# Designing a nanobody against bacterial small ribosomal subunit protein uS17

Target sequence: MRQLIGTVISTKNTLSAVVVVETLWKHPLYHKAIRRSKKYLVENIHKAQVGDRVSLEETRPLSARKRFTITQIIKK

Starting nanobody, numbered sequentially along the chain: QVQLQESGGGLVQAGGSLRLSCAASGNTDSIWEIGWYRQAPGKEREFVAGIIEDYTYYADSVKGRFTISRDNAKNTVYLQMNSLKPEDTAVYYCAATLIFSTEYYWGQGTQVTVSS

Structure prediction before any mutation:
Amino acid sequence: MRQLIGTVISTKNTLSAVVVVETLWKHPLYHKAIRRSKKYLVENIHKAQVGDRVSLEETRPLSARKRFTITQIIKK
Amino acid sequence: QVQLQESGGGLVQAGGSLRLSCAASGNTDSIWEIGWYRQAPGKEREFVAGIIEDYTYYADSVKGRFTISRDNAKNTVYLQMNSLKPEDTAVYYCAATLIFSTEYYWGQGTQVTVSS
Repeated sequence: MRQLIGTVISTKNTLSAVVVVETLWKHPLYHKAIRRSKKYLVENIHKAQVGDRVSLEETRPLSARKRFTITQIIKK
Repeated sequence: QVQLQESGGGLVQAGGSLRLSCAASGNTDSIWEIGWYRQAPGKEREFVAGIIEDYTYYADSVKGRFTISRDNAKNTVYLQMNSLKPEDTAVYYCAATLIFSTEYYWGQGTQVTVSS
């Protein structure tokens, strides 16, 4: 199971959201973790809004680029 | 631990402009997101604008009028508010989250009042 935490930065339509997720990437030559961010197009079944912090889980592919769904909106 | 301090609030006429500042101190290298929220009397706190690295994002009600920006050298985030409306009247709060955390750190808030 892959679970990610990120922030909704766009709701393009009623079913989809763009979520920015922070990741760590270890550089193979320098042995240093580098903070990275990545955007995900996700299923928005909970109607999360821009600015919401959310959890994502991997699902079966819903389209070529949409493989995650929002499972929870994290309270502030 | 992160501390946030807002400044720049005040009274302005409709159509006017105001710039808010949010100065961050403490463990600022661990900040993932800084954003602005607002709360009008009798209403729930609502999201206004946020910044993660170079990504900026806005609530629909302020898009095109408000601009969030960051000065990393000063550990300060700004909210430039243009074309202000009476509906923008609220206490504005700066808030931050840390990397890989769901915990929010909040400032004390700054009052913005827009008169017609």

All structures and binding outcomes here are computed predictions, not measurements.

## Variant 1

By your best estimate, do the binder replacements D29E and Y57R strengthen, weaken or preserve binding?

They weaken it greatly, by prediction. Originally, the backbone of D29 in CDR1 hydrogen-bonds to target R35, while Y57 in CDR2 rests on target T7, I9 and V50. The variant cannot be placed reliably. Charged arginine may suit that largely nonpolar patch poorly, though neither replacement is isolated. The starting nanobody remains the working design.

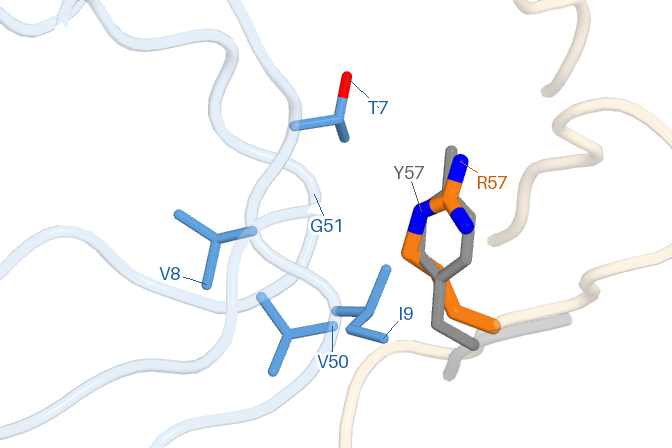
Y57R near target T7, I9 and V50, with the old side chain gray, the new one orange and target residues blue. Only one of the repeated predictions is pictured each time, with dashes for its possible hydrogen bonds; the text counts only contacts that most of the models share.

## Variant 2

Are T97K and Y104F harmful or helpful to the complex?

Neither; the prediction is roughly neutral. In CDR3, T97 only grazes target R53. Lysine forms a salt bridge with target E22 but also lies against the like-charged R53, so the effects may cancel. F104 keeps tyrosine's contact with target R53 and loses target K76. Neither replacement is kept.

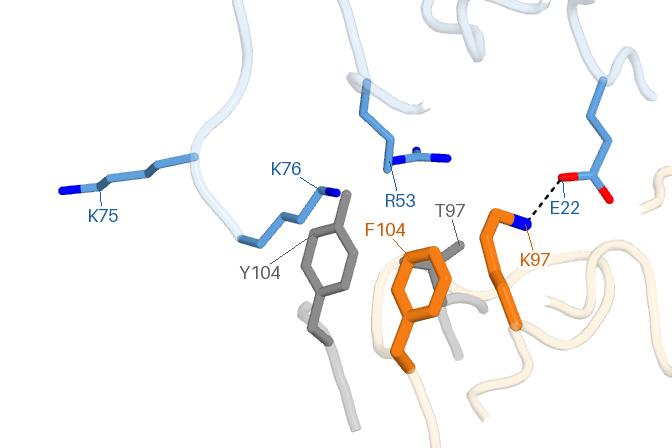
T97K and Y104F with target E22, R53 and K76.

## Variant 3

Would Y57R with S101A be a gain or a loss for binding?

A large predicted loss, with no dependable pose. S101 in CDR3 bonds to target R53 through its backbone, which alanine could also do. Suspicion therefore falls again on removing Y57's ring from target T7, I9 and V50. Both are dropped.

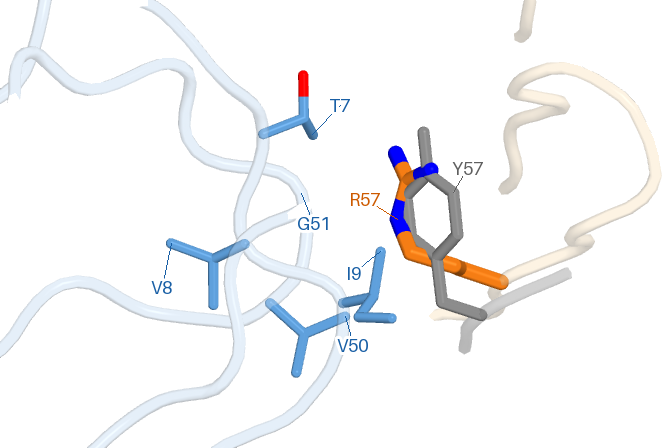
Y57R beside target T7, I9 and V50.

## Variant 4

In which direction do Y55K and F100W push binding?

Sharply downward, as modelled, and both are discarded. Y55 in CDR2 lies against target V20 and K39, and F100 in CDR3 against target E22, T23 and L24. Lysine might repel K39, or tryptophan might be too bulky, but the variant's placement is too uncertain to tell.

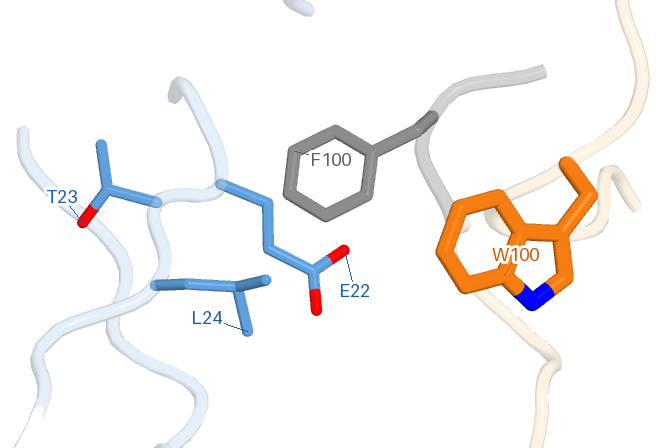
F100W, laid onto the earlier design's pose, with target E22, T23 and L24.

## Variant 5

Does the variant with Y57V and Y58A gain or lose affinity compared with the working design?

It loses predicted affinity and is set aside. Valine still reaches target I9 and V50 but no longer T7, and binder I52 loses target V20. Position 58 only brushes target V50 before and after, so the shorter side chain at 57 is the likelier cause.

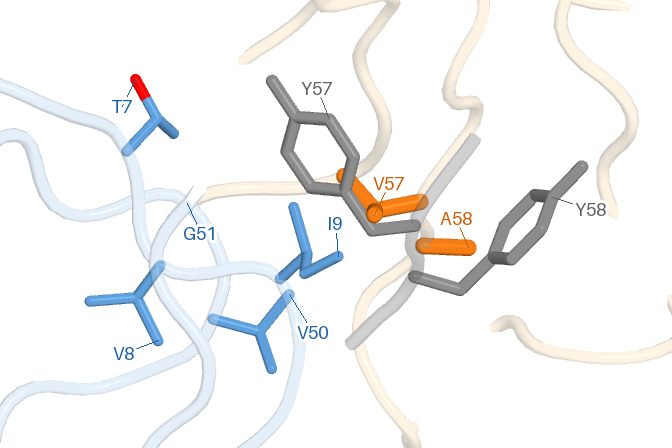
Y57V and Y58A with target T7, I9 and V50.

## Variant 6

Do Y58H and T102S leave the nanobody binding better or worse?

Neither; predicted binding looks about equal. Histidine, like tyrosine, only skims target V50. In CDR3, serine gives up threonine's contact with target I74 and just grazes target R53. Both positions seem peripheral, and the working design stands.

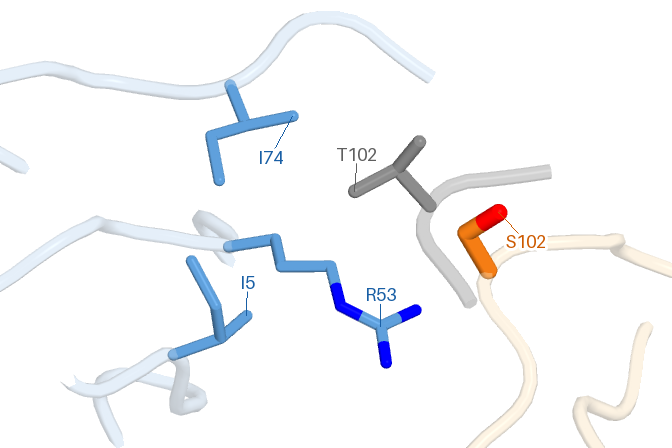
T102S with target I5, R53 and I74.

## Variant 7

Would you expect T97L and I99Y to strengthen, weaken or preserve binding?

They strengthen it, by this estimate. Leucine settles against target R53, which threonine hardly reached, and tyrosine keeps isoleucine's contacts with target E22 and R35. The larger CDR3 side chains may cover the hydrocarbon stems of these charged residues better, though the credit cannot be divided.

Binder S30 and Y37 gain hydrogen bonds to target R35 and K76 respectively, while binder S101 loses its bond to target R53. This variant becomes the working design.

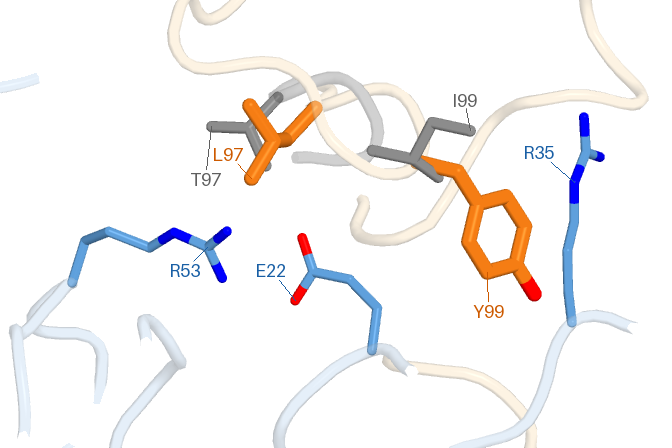
T97L and I99Y with target E22, R35 and R53.

## Variant 8

Are D29E and L97R helpful or harmful to the complex?

Harmful, the prediction says. E29 loses the backbone hydrogen bond to target R35. R97 forms a salt bridge with target E22 but puts positive charge against target R53, where leucine was neutral. As with lysine here, the salt bridge comes with no overall improvement. Neither is carried forward.

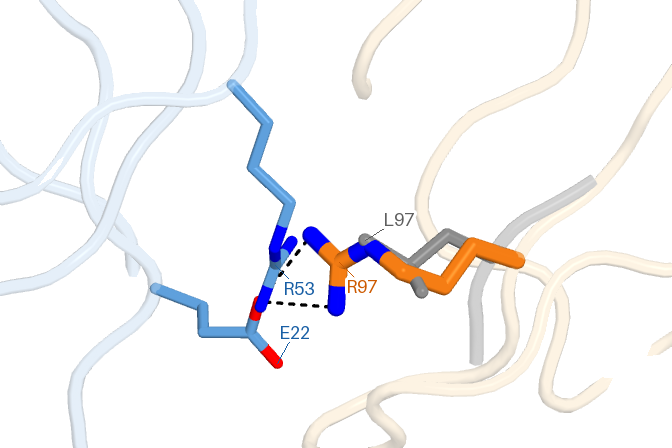
L97R with target E22 and R53.

## Variant 9

Would S30T with E33L, both in CDR1, be a gain or a loss?

A large loss in computed binding. Leucine still touches target T7 but cannot make glutamate's hydrogen bond to it, and T30 loses serine's bond to target R35. Losing these polar links probably matters, although their shares are unknown. The working design is unchanged.

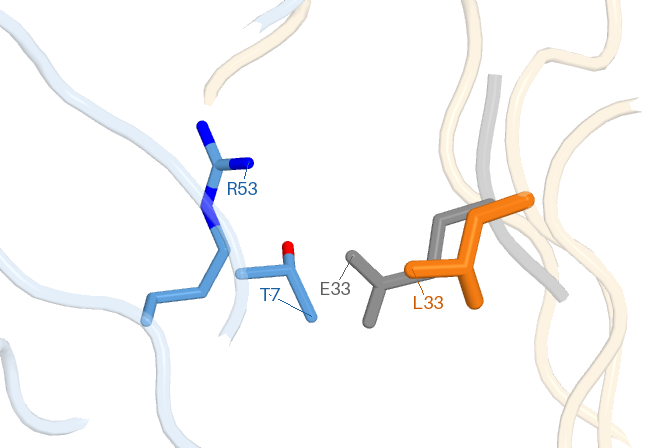
E33L with target T7 and R53.

## Variant 10

Which way do Y57A and Y104E push binding?

Far downward in the prediction, leaving no trustworthy pose. Alanine is too short to cover target T7, I9 and V50 as tyrosine does, and glutamate removes the ring beside target K76. Either could contribute, and both are dropped.

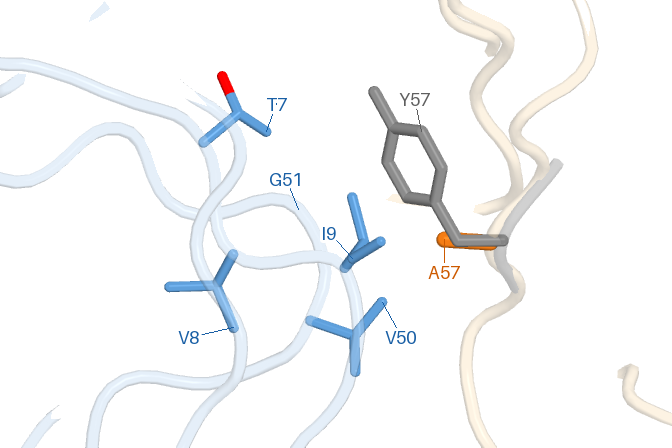
Y57A, laid onto the earlier design's pose, with target T7, I9 and V50.

## Variant 11

Does the variant with W32F and L98R gain or lose affinity?

It gains predicted affinity and becomes the working design. In CDR1, the smaller F32 retains target V20 and E22 but gives up tryptophan's contacts with target V21 and S37. In CDR3, L98 has no steady contact, whereas arginine lightly touches target E22. Binder S30 loses its bond to target R35. Charge attraction to E22 might help, but the contacts do not explain the gain.

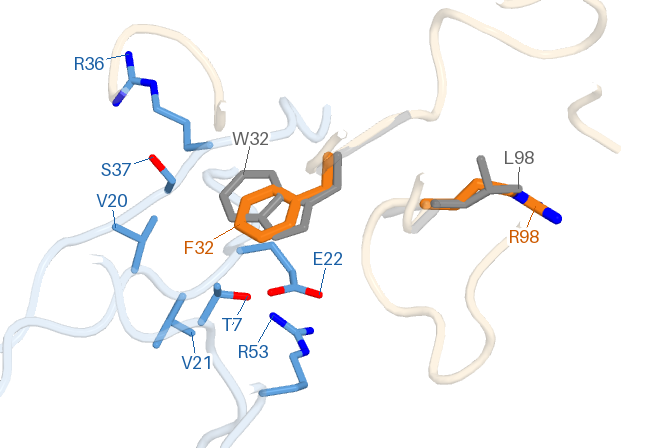
W32F and L98R with target V20, V21, E22 and S37.

## Variant 12

Do S30G and S101D leave binding better or worse than in the working design?

Neither; modelled binding is about equal. Position 30 only grazes target R35 either way, and position 101 goes from brushing target E22 and R53 to brushing R53 alone. These side chains apparently contribute little now. Neither replacement is adopted.

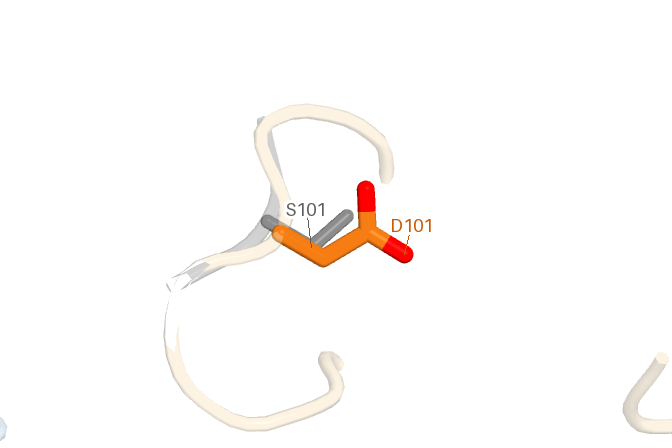
S101D, with no target residue close enough to be drawn.

## Variant 13

What is your estimate for I52V with F100T: stronger, weaker or preserved binding?

Much weaker, by this estimate. In CDR2, valine keeps target V20 but loses isoleucine's contact with T7. F100 spans target E22, T23 and L24 and bonds to E22 through its backbone, whereas threonine retains only L24. Both smaller side chains probably leave too little surface covered, and neither is kept.

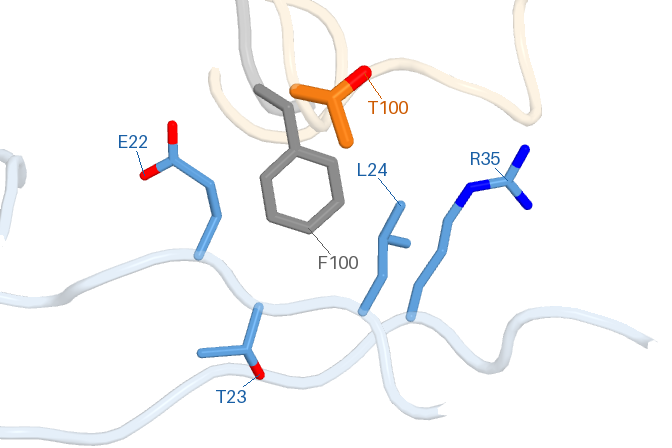
F100T with target E22, T23 and L24.

## Variant 14

Are Y55R and Y104R harmful or helpful?

Very harmful, as predicted, and no reliable pose emerges. Y55 lies on target I9, V20 and K39, and Y104 on target K76. Each replacement swaps a ring for a positive charge beside a target lysine, so repulsion is plausible at either site. Both are rejected.

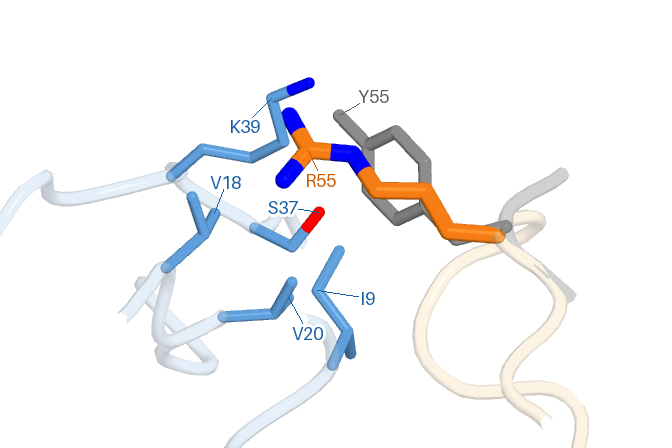
Y55R, laid onto the earlier design's pose, with target I9, V20 and K39.

## Variant 15

Would S30R with Y55F be a gain or a loss?

Neither one, by prediction, so the working design stays. Arginine makes fuller contact with target R35 than serine does, but shares its charge, and binder D29 loses its bond there. F55 holds only target I9, losing V20 and K39. Given the lysine and arginine results, an uncharged ring at 55 may matter more than its hydroxyl.

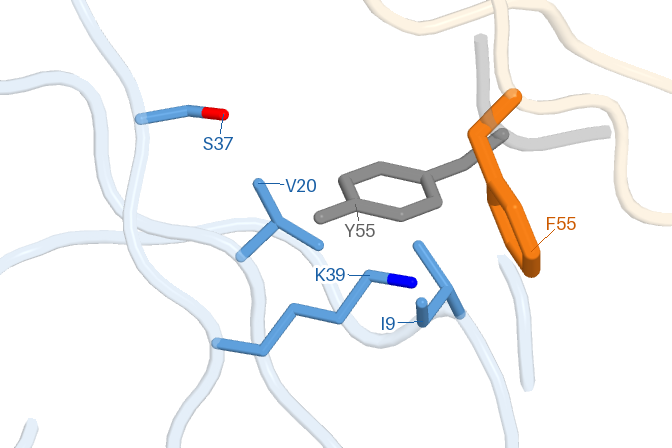
Y55F with target I9, V20 and K39.

## Variant 16

In which direction do D29S and T102D push binding?

Nowhere; predicted binding stays put. Serine preserves the backbone hydrogen bond to target R35, suggesting that position 29 needs no negative charge. Position 102 has no lasting target contact before or after. Neither replacement is kept.

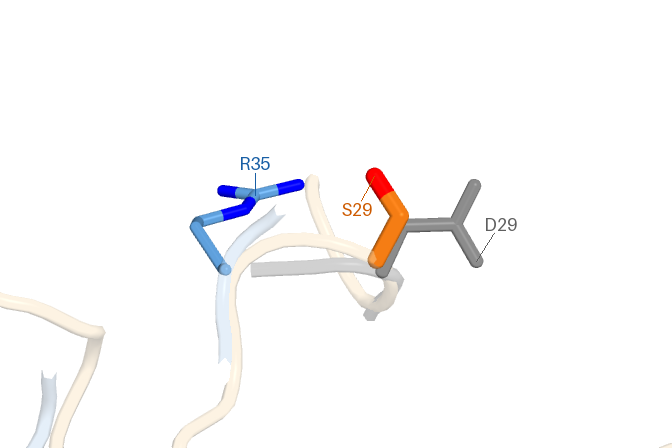
D29S with target R35.

## Variant 17

Does the variant with E53D and Y57F gain or lose affinity?

Neither; computed affinity is conserved. In CDR2, the shorter aspartate keeps glutamate's hydrogen bond to target S37. Phenylalanine covers target T7, I9 and V50 as tyrosine does and adds G51, so the hydroxyl appears dispensable. The working design is retained.

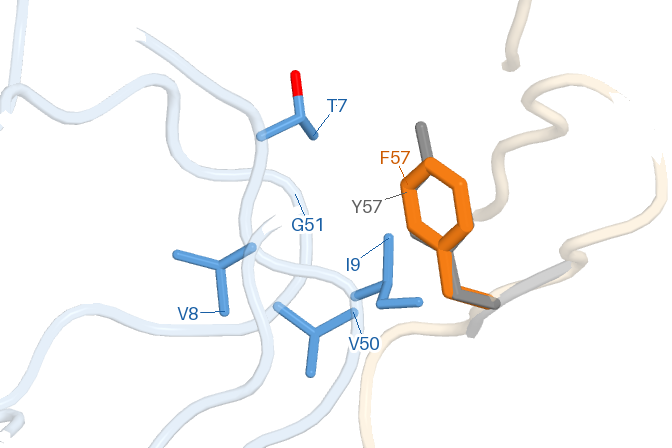
Y57F with target T7, I9, V50 and G51.

## Variant 18

Do Y57L and L97I leave the nanobody binding better or worse?

Far worse, in the prediction, and both are dropped. I97 touches target R53 as leucine does. L57, like valine, holds target I9 and V50 but loses T7, and binder I52 again loses target V20. New contacts from binder S101 and T102 do not compensate. Position 57 seems to need a flat ring, not merely a nonpolar side chain, though I97 may contribute.

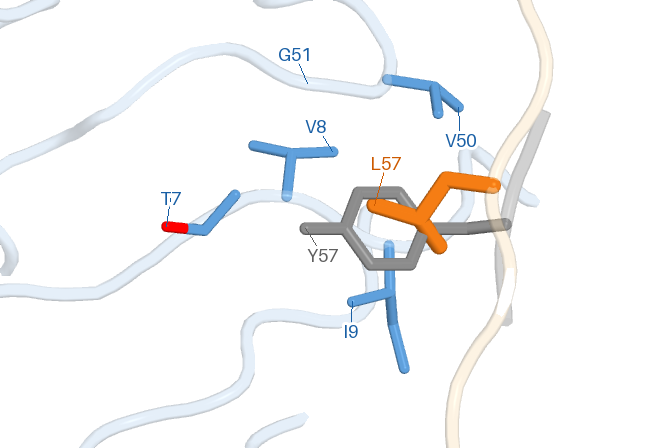
Y57L with target T7, I9 and V50.

## The resulting design

The best design is variant 11, carrying W32F, T97L, L98R and I99Y. It is predicted to bind far better than the starting nanobody, and its interface is modelled with confidence.

Final sequence: QVQLQESGGGLVQAGGSLRLSCAASGNTDSIFEIGWYRQAPGKEREFVAGIIEDYTYYADSVKGRFTISRDNAKNTVYLQMNSLKPEDTAVYYCAALRYFSTEYYWGQGTQVTVSS

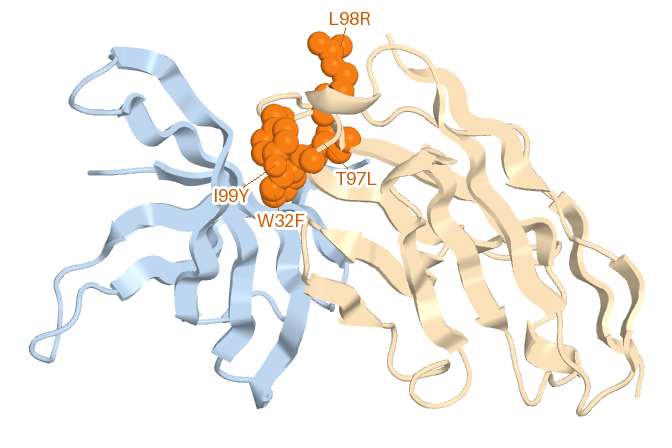
The final complex, with the target pale blue, the binder pale orange and side chains that differ from the start as orange spheres.

## What this target wants

Because replacements come in pairs, preferences at single positions are inferences. The predictions favor aromatic and nonpolar side chains across the target's strands: tyrosine or phenylalanine at binder 57 over target T7, I9 and V50, an uncharged ring at 55 near target I9, I52 on target T7 and V20, and F100 along target E22 to L24. They also favor L97 with Y99, covering target R53, E22 and R35, and F32 with R98 near target E22.

The favored design has hydrogen bonds from binder E33 to target T7, an acidic residue at 53 to target S37, and the backbone at 29 to target R35. Framework F47 meets target V50 and G51, while binder Y37 and Y104 meet target K76. Binder positions 30, 58, 101 and 102 appear more tolerant.

The predictions argue against losing the ring at 57, shrinking 52 and 100 together, or removing the hydrogen bond at 33. They also discourage positive charge at 55 beside target K39, and show no benefit from it at 97, where a salt bridge to target E22 comes with a like charge at target R53.